# Editing an antibody Fv against L-rhamnose mutarotase

The starting design was an antibody Fv, with a heavy chain (HC) and a light chain (LC), modelled against L-rhamnose mutarotase from Clostridia.

Target sequence: MEKYTWRAVIKEGMKEEYIRRHDAIWPEMVEVLKEAGVCNYTIWCDGNDLFGYYECEKGLVHALKVQAESEVVARWDISMEPIMTMFQEKPEQVFFLE

Starting design: VH: QVQLVQSGAEVKKPGSSVKVSCKASGYSITGYFQHWVRQAPGQGLEWIGYIWLLVDDTEYNQKFKDKATITADESTNTAYMELSSLRSEDTAVYYCARSKAYIDYWGQGTLVTVSS VL: DIQMTQSPSTLSASVGDRVTITCSASSSVKNVHWYQQKPGKAPKLLIYTTSKLFSGVPARFSGSGSGTEFTLTISSLQPDDFATYYCHQNNNRPWTFGQGTKVEVK

Modelled complex:
């Protein structure tokens, strides 16, 4: 199963708001992630550093394309601009154990 | 400032081919869908297809899949569309455009005229 | 293919008029986007995601609708608004535009 990882940083003072928004994640956002085939999605926070990981039941290209074309994801990303900054370079996998 | 600048107008004979360029500035083309849209004289807009370099994904409107070939070059930040086996009904203005969830910016258009 | 049908095809109006353009989809779509095009120019985005104004678009433009019926409204037509307007769906392949509505001087 293909995997996707991302990194971000929470803007100064915004950690509680970040958590609060994910605790109250939009039902529309959950629907888009399901359509994209996203599963086992976890986001980890160390200080203000974020690391996201998910798996792609329908393949990575499908997952990325559904999200990139989604107006819900576009609206979510705009809403999160004052909260966090996404890194453009993606982490590489350096170890895997089945 | 996002900008898409297309190559100049072309006059072509039937049976030939043409390649139109679309140079992007103010963003990296790799992260956006790069579309081509045509507008025949006095007509509306028709979607031709796109390329998305991030995952090397290309899709075409079935109407154009044997007519158009869409490519891009990340190093020059430029998208291309080649039209083959030109006929008089291929005479149109061809626009490039970018999108994520929706098209937000367009090139200025390239008039391709096919006449004998 | 989802056919997008605009009404009217041509509209004669005066400065200050309230203008309404409708866009009907042959099957349900999540959203439409609206573009303005002047002669010899590329289309410009006005309204994205049915109702949201694109950056720099005057507040006299508004959009609404859902399902198969969508509307673009200009609350008080200005001289700069004489143009052709297109709705666009990107819900299903191939992506399609309406045939256009030309708004012209009465």
């Amino acid at each position: 199963m293909e995997k996707y990882t991302w990194r971000a940083v929470i803007k100064e003072g915004m950690k509680e708001e970040y958590i609060r928004r994910h605790d109250a994640i939009w039902p529309e956002m959950v629907e888009v992630l399901k359509e994209a085939g996203v599963c086992n999605y976890t986001i980890w926070c160390d200080g203000n550093d974020l690391f996201g990981y998910y798996e792609c039941e329908k393949g990575l290209v499908h997952a990325l394309k559904v999200q990139a074309e989604s107006e819900v994801v576009a609206r979510w990303d705009i809403s999160m601009e004052p909260i966090m900054t996404m890194f453009q370079e993606k982490p590489e996998q350096v170890f895997f154990l089945e | 400032q996002v900008q898409l600048v297309q190559s100049g107008a072309e006059v072509k004979k039937p049976g030939s081919s043409v390649k139109v360029s679309c140079k992007a500035s103010g963003y990296s083309i790799t992260g956006y869908f790069q579309h081509w849209v045509r507008q025949a004289p006095g007509q509306g807009l028709e979607w031709i297809g796109y390329i998305w370099l991030l995952v090397d994904d290309t899709e075409y409107n079935q109407k154009f899949k044997d007519k158009a070939t869409i490519t891009a070059d990340e190093s020059t930040n430029t998208a291309y569309m080649e039209l083959s086996s030109l006929r008089s009904e291929d005479t149109a203005v061809y626009y490039c455009a970018r999108s994520k969830a929706y098209i937000d910016y367009w090139g200025q258009g390239t008039l391709v005229t096919v006449s004998s | 293919d989802i056919q997008m049908t605009q009404s009217p095809s041509t509209l004669s109006a005066s400065v200050g008029d309230r203008v309404t353009i409708t866009c009907s989809a042959s099957s349900s779509v999540k959203n439409v986007h609206w573009y303005q095009q002047k002669p010899g120019k590329a289309p410009k985005l006005l309204i994205y995601t049915t109702s949201k104004l694109f950056s720099g678009v005057p507040a006299r433009f508004s959009g609404s609708g859902s399902g198969t019926e969508f509307t673009l409204t200009i609350s008080s037509l200005q001289p700069d608004d004489f143009a052709t307007y297109y709705c666009h769906q990107n819900n299903n392949r191939p992506w399609t535009f309406g045939q256009g509505t030309k708004v012209e001087v009465k």

Numbering is sequential along each chain, and residues without an HC or LC label belong to the target. Every structure and effect described here was computed, and none was confirmed by experiment.

The Fv sat on a mostly helical patch. HC Tyr50, HC Asp57 and HC Glu59 made polar contacts with Lys65, while HC Phe33 and HC Trp52 lay against that lysine and its neighbours. HC Ala101 shared a backbone hydrogen bond with Ala68. LC Arg93 formed a salt bridge with Glu69, and LC Asn31 and LC His33 hydrogen-bonded to Glu71.

Each candidate was built on the best design so far, the incumbent, and compared with it.

## CDR-H2 and the surface around Lys65

The first candidate changed HC Val55 to Trp and LC Trp95 to His, which, per the model, probably lowered affinity. The valine had rested on Val61; the bulkier indole reached Tyr4 and Leu64 instead, while LC His95 lost a marginal contact with Glu69. The hydrogen bonds from HC Ala101 to Ala68 and LC Asn31 to Glu71 disappeared, perhaps outweighing gains such as a salt bridge from LC Lys52 to Glu71.

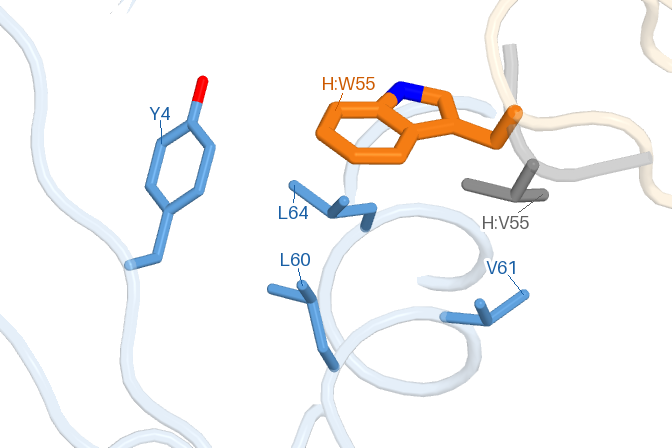
HC Val55 to Trp near Tyr4, Val61 and Leu64, with the old side chain gray, the new one orange and target residues blue. Throughout, dashed lines are the polar contacts of just the one model drawn; the description keeps to bonds found in a majority of the models.

With HC Asp57 to Val and LC Asn31 to Leu, the next candidate was predicted to bind worse than the incumbent. Hydrocarbon side chains could replace neither the salt bridge to Lys65 nor the hydrogen bond to Glu71, and LC His33 lost its bond to Glu71 too.

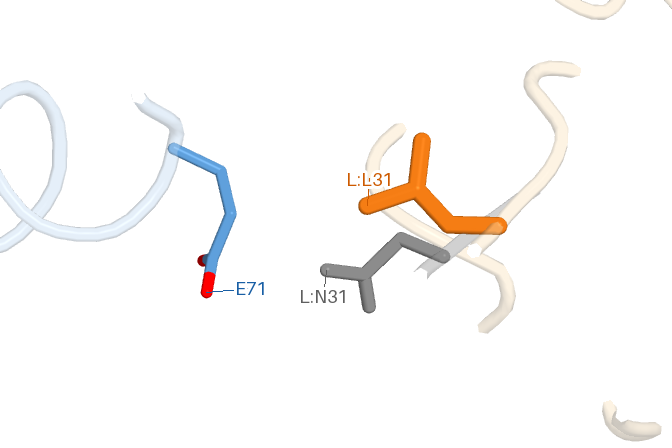
LC Asn31 to Leu beside Glu71.

HC Asp57 to Leu with HC Ala101 to Pro rendered the binder less potent in the prediction. Lys65 lost its salt bridge to HC Asp57 and its hydrogen bond from HC Tyr50. The proline lay against Glu69, Ser70 and Glu71, but the backbone bond to Ala68 was gone. Either edit could have been responsible.

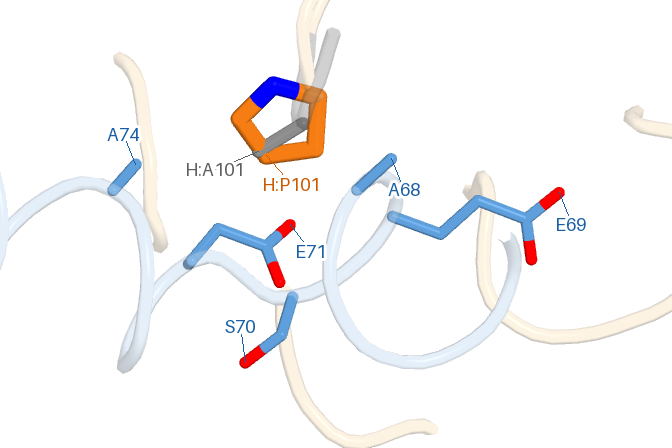
HC Ala101 to Pro alongside Ala68 through Glu71 and Ala74.

Changing HC Val55 to Phe and HC Asp57 to Gln probably cut affinity sharply, according to the model. The Fv adopted a different pose, with both new residues meeting Arg21 and the glutamine also reaching Ser79 and Pro82. These contacts belonged to another site, so they did not add to the original interface.

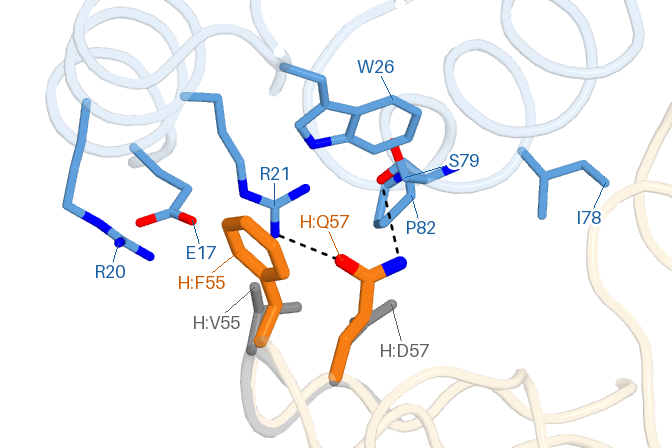
HC Val55 to Phe and HC Asp57 to Gln near Arg21, Ser79 and Pro82, with the earlier binder superposed.

## The heavy-chain loops along Val61 to Glu71

Next came HC Phe33 to Pro and LC Lys52 to Arg, and computed binding was far worse than the incumbent's. The model could not place the Fv reliably. Proline removed a ring that had covered Lys65, Ala68 and Glu69, while arginine kept a positive charge at a position that had been near Arg75.

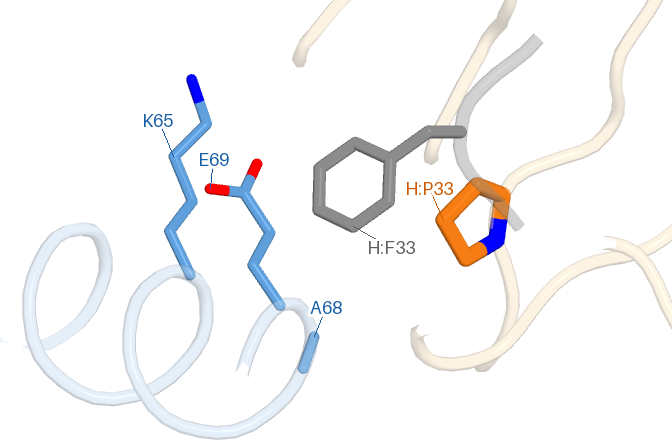
HC Phe33 to Pro with Lys65, Ala68 and Glu69.

HC Phe33 to Ile with LC Asn90 to Gln left the binder much less potent in the model, again without a dependable pose. LC Asn90 had only grazed Glu71, so suspicion fell on the lost ring, whose flat face a branched side chain cannot reproduce.

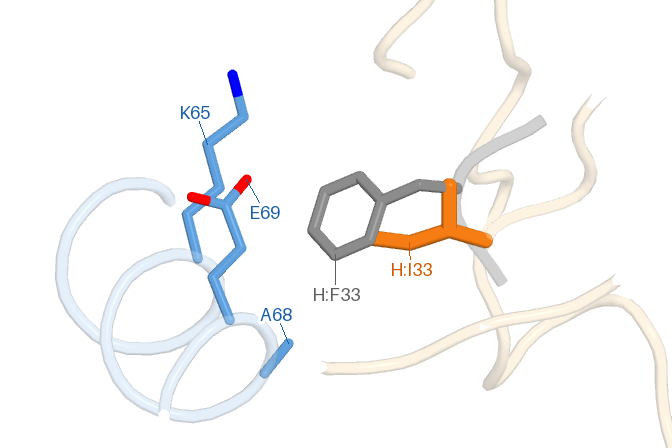
HC Phe33 to Ile with Lys65, Ala68 and Glu69.

HC Val55 to Ile and HC Glu59 to Pro probably weakened binding greatly, as modelled, and the placement became uncertain. Isoleucine added little bulk by Val61. Proline seemed the likelier cause, since it removed a carboxylate partner of Lys65 and constrained the backbone.

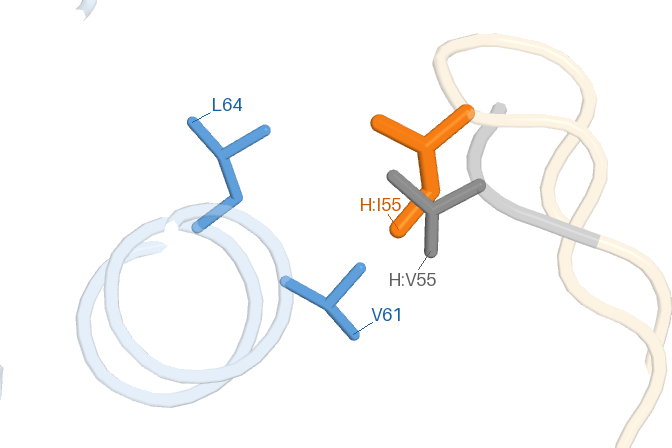
HC Val55 to Ile near Val61 and Leu64.

The candidate with HC Ala101 to Gly and LC Asn31 to Arg was predicted to bind far worse than the incumbent, with no trustworthy pose. Both original residues had touched Glu71. Glycine may have loosened CDR-H3, and a positive charge on CDR-L1 did not rescue the pair.

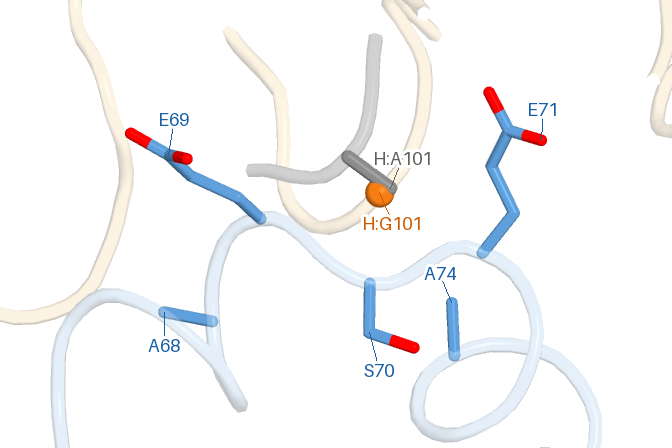
HC Ala101 to Gly alongside Ala68 through Glu71 and Ala74.

HC Ala101 to Lys with LC Lys52 to Gln made the binder far less potent by prediction and left its position unresolved. Glutamine removed the like charge near Arg75, but lysine may have been too long for a spot so close to the target's backbone.

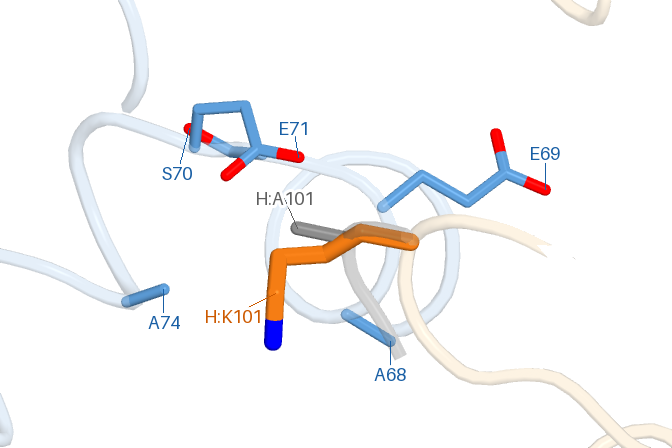
HC Ala101 to Lys alongside Ala68 through Glu71 and Ala74.

Per the model, HC Asp57 to His and LC Lys52 to Ile probably reduced affinity. Histidine leaned on Val61 without bridging to Lys65, and HC Tyr50 switched its hydrogen bond from Lys65 to Glu69. The isoleucine made no lasting contact. Any relief from repulsion at Arg75 apparently failed to offset the losses at Lys65.

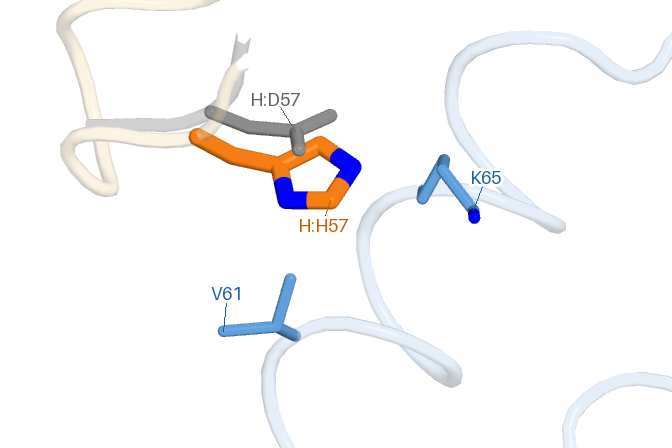
HC Asp57 to His near Val61 and Lys65.

With HC Phe33 to Tyr and HC Leu54 to Phe, the Fv was predicted to bind better than the incumbent, and it took over that role. Tyrosine kept the ring and added a hydroxyl suited to its new hydrogen bond with Glu69. Where leucine had made no consistent contact, HC Phe54 nestled against Tyr4, Leu64 and Lys90, and its backbone hydrogen-bonded to Lys90. Both edits plausibly helped, though neither was tested alone.

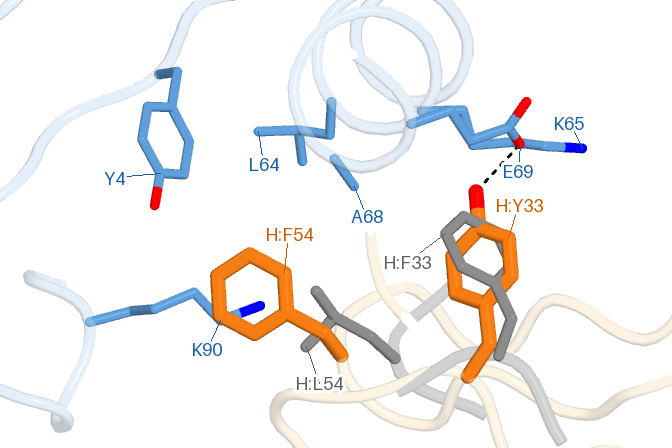
HC Phe33 to Tyr and HC Leu54 to Phe with Tyr4, Leu64, Glu69 and Lys90.

HC Tyr33 to Ile with HC Ala101 to Ser rendered this incumbent much less potent in the model, which found no reliable placement. Isoleucine offered Glu69 neither ring nor hydroxyl, echoing its earlier appearance. The effect of serine at the Ala68 contact could not be separated out.

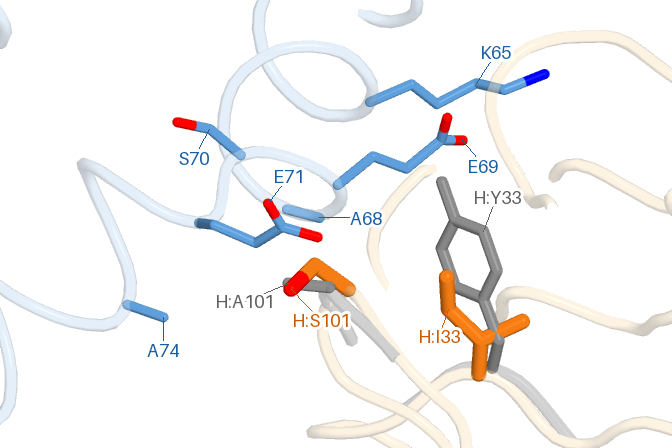
HC Tyr33 to Ile and HC Ala101 to Ser near Ala68, Glu69 and Glu71, laid onto the incumbent's pose.

## The contacts at Glu71 and Lys65

HC Val55 to Ala and HC Tyr102 to Arg probably raised affinity, per the model, and both were carried forward. Alanine only brushed Val61 and Leu64, where valine had sat snugly. The tyrosine had lacked a steady partner, whereas arginine formed a salt bridge with Glu71, which also gained a hydrogen bond from LC Thr49. Charge pairing was the more evident explanation, although the smaller residue may have contributed.

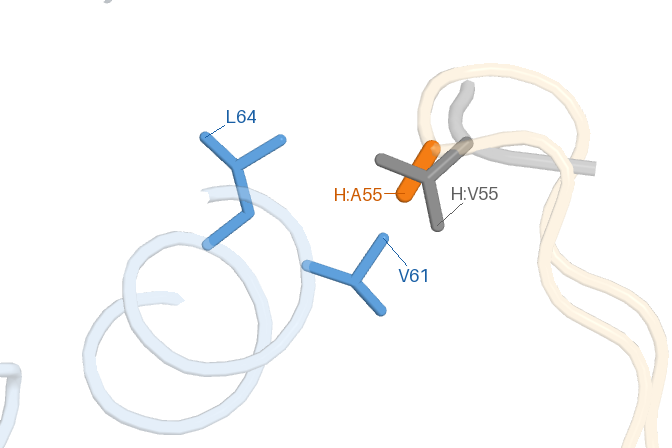
HC Val55 to Ala near Val61 and Leu64.

The candidate with HC Ala101 to Pro and LC Asn31 to Tyr had better computed binding than the incumbent and replaced it. Proline traded the Ala68 backbone bond for contact with Glu69, Ser70, Glu71 and Ala74, while HC Lys100 settled against Ala68. LC Asn31 had by now lost steady contact; the tyrosine reached Glu71, though LC Thr49 let go of it. The same proline had appeared in a weaker candidate lacking HC Asp57, suggesting that the earlier loss arose at Lys65, though the backgrounds also differed.

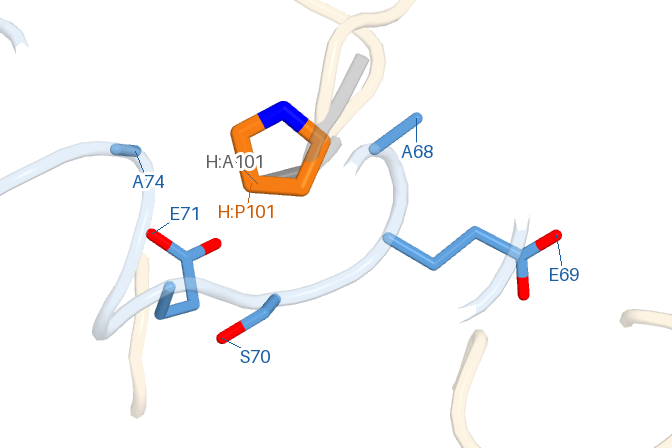
HC Ala101 to Pro with Ala68, Glu69, Ser70, Glu71 and Ala74.

HC Tyr33 to Gly with HC Tyr50 to Phe made the binder far less potent by prediction, with no credible pose. The edits removed the ring over Ala68 and Glu69, along with the hydroxyls that had bonded to Glu69 and Lys65.

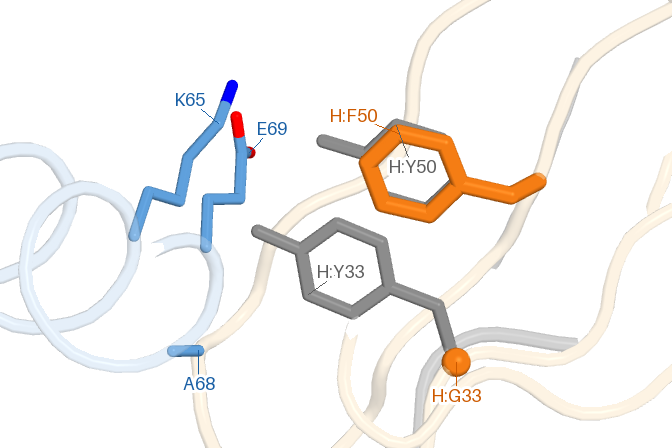
HC Tyr33 to Gly and HC Tyr50 to Phe near Lys65, Ala68 and Glu69, laid onto the incumbent's pose.

HC Trp52 to Asp and HC Asp57 to Gln probably lowered affinity steeply, per the model, and the pose was again uncertain. The indole had covered Leu64, Lys65 and Ala68. A small carboxylate in its place apparently could not make up for that surface and the lost HC Asp57 salt bridge.

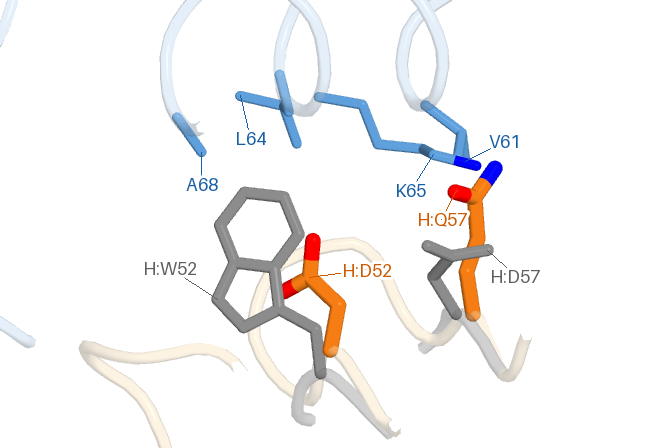
HC Trp52 to Asp and HC Asp57 to Gln near Val61, Leu64, Lys65 and Ala68, laid onto the incumbent's pose.

## What this target wants from a binder

The best design carried HC Tyr33, HC Phe54, HC Ala55, HC Pro101, HC Arg102 and LC Tyr31. It was predicted to bind far better than the start, with a confidently modelled interface.

Final design: VH: QVQLVQSGAEVKKPGSSVKVSCKASGYSITGYYQHWVRQAPGQGLEWIGYIWLFADDTEYNQKFKDKATITADESTNTAYMELSSLRSEDTAVYYCARSKPRIDYWGQGTLVTVSS VL: DIQMTQSPSTLSASVGDRVTITCSASSSVKYVHWYQQKPGKAPKLLIYTTSKLFSGVPARFSGSGSGTEFTLTISSLQPDDFATYYCHQNNNRPWTFGQGTKVEVK

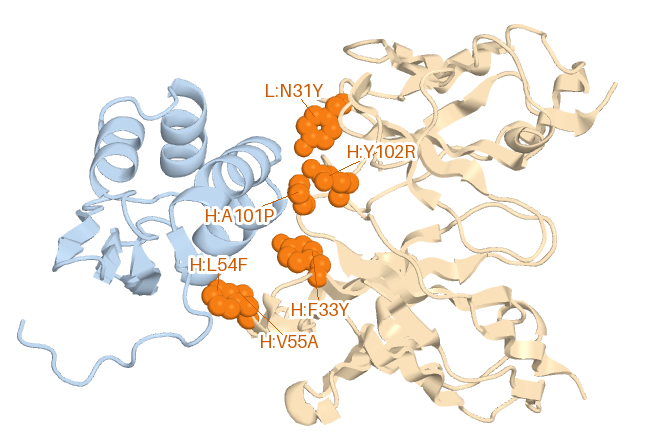
The whole final complex, with the target pale blue, the binder pale orange and side chains that differ from the start as orange spheres.

Because edits came in pairs, single-position preferences remain inferences. The predictions favored surrounding Lys65 with acids at HC 57 and HC 59 and a tyrosine hydroxyl at HC 50. They favored aromatic rings at HC 33, HC 52 and HC 54, covering Leu64 through Glu69 and reaching Tyr4 and Lys90. Glu69 was served by HC Tyr33 and LC Arg93, and Glu71 by arginine at HC 102, flanked by proline at HC 101 and tyrosine at LC 31.

The predictions disfavored every candidate that removed HC Asp57 or the ring at HC 33, enlarged HC 55 beyond valine, or put glycine, serine or lysine at HC 101. Overall, they favored keeping Lys65's partners while extending the interface from neighbouring positions that had made little contact.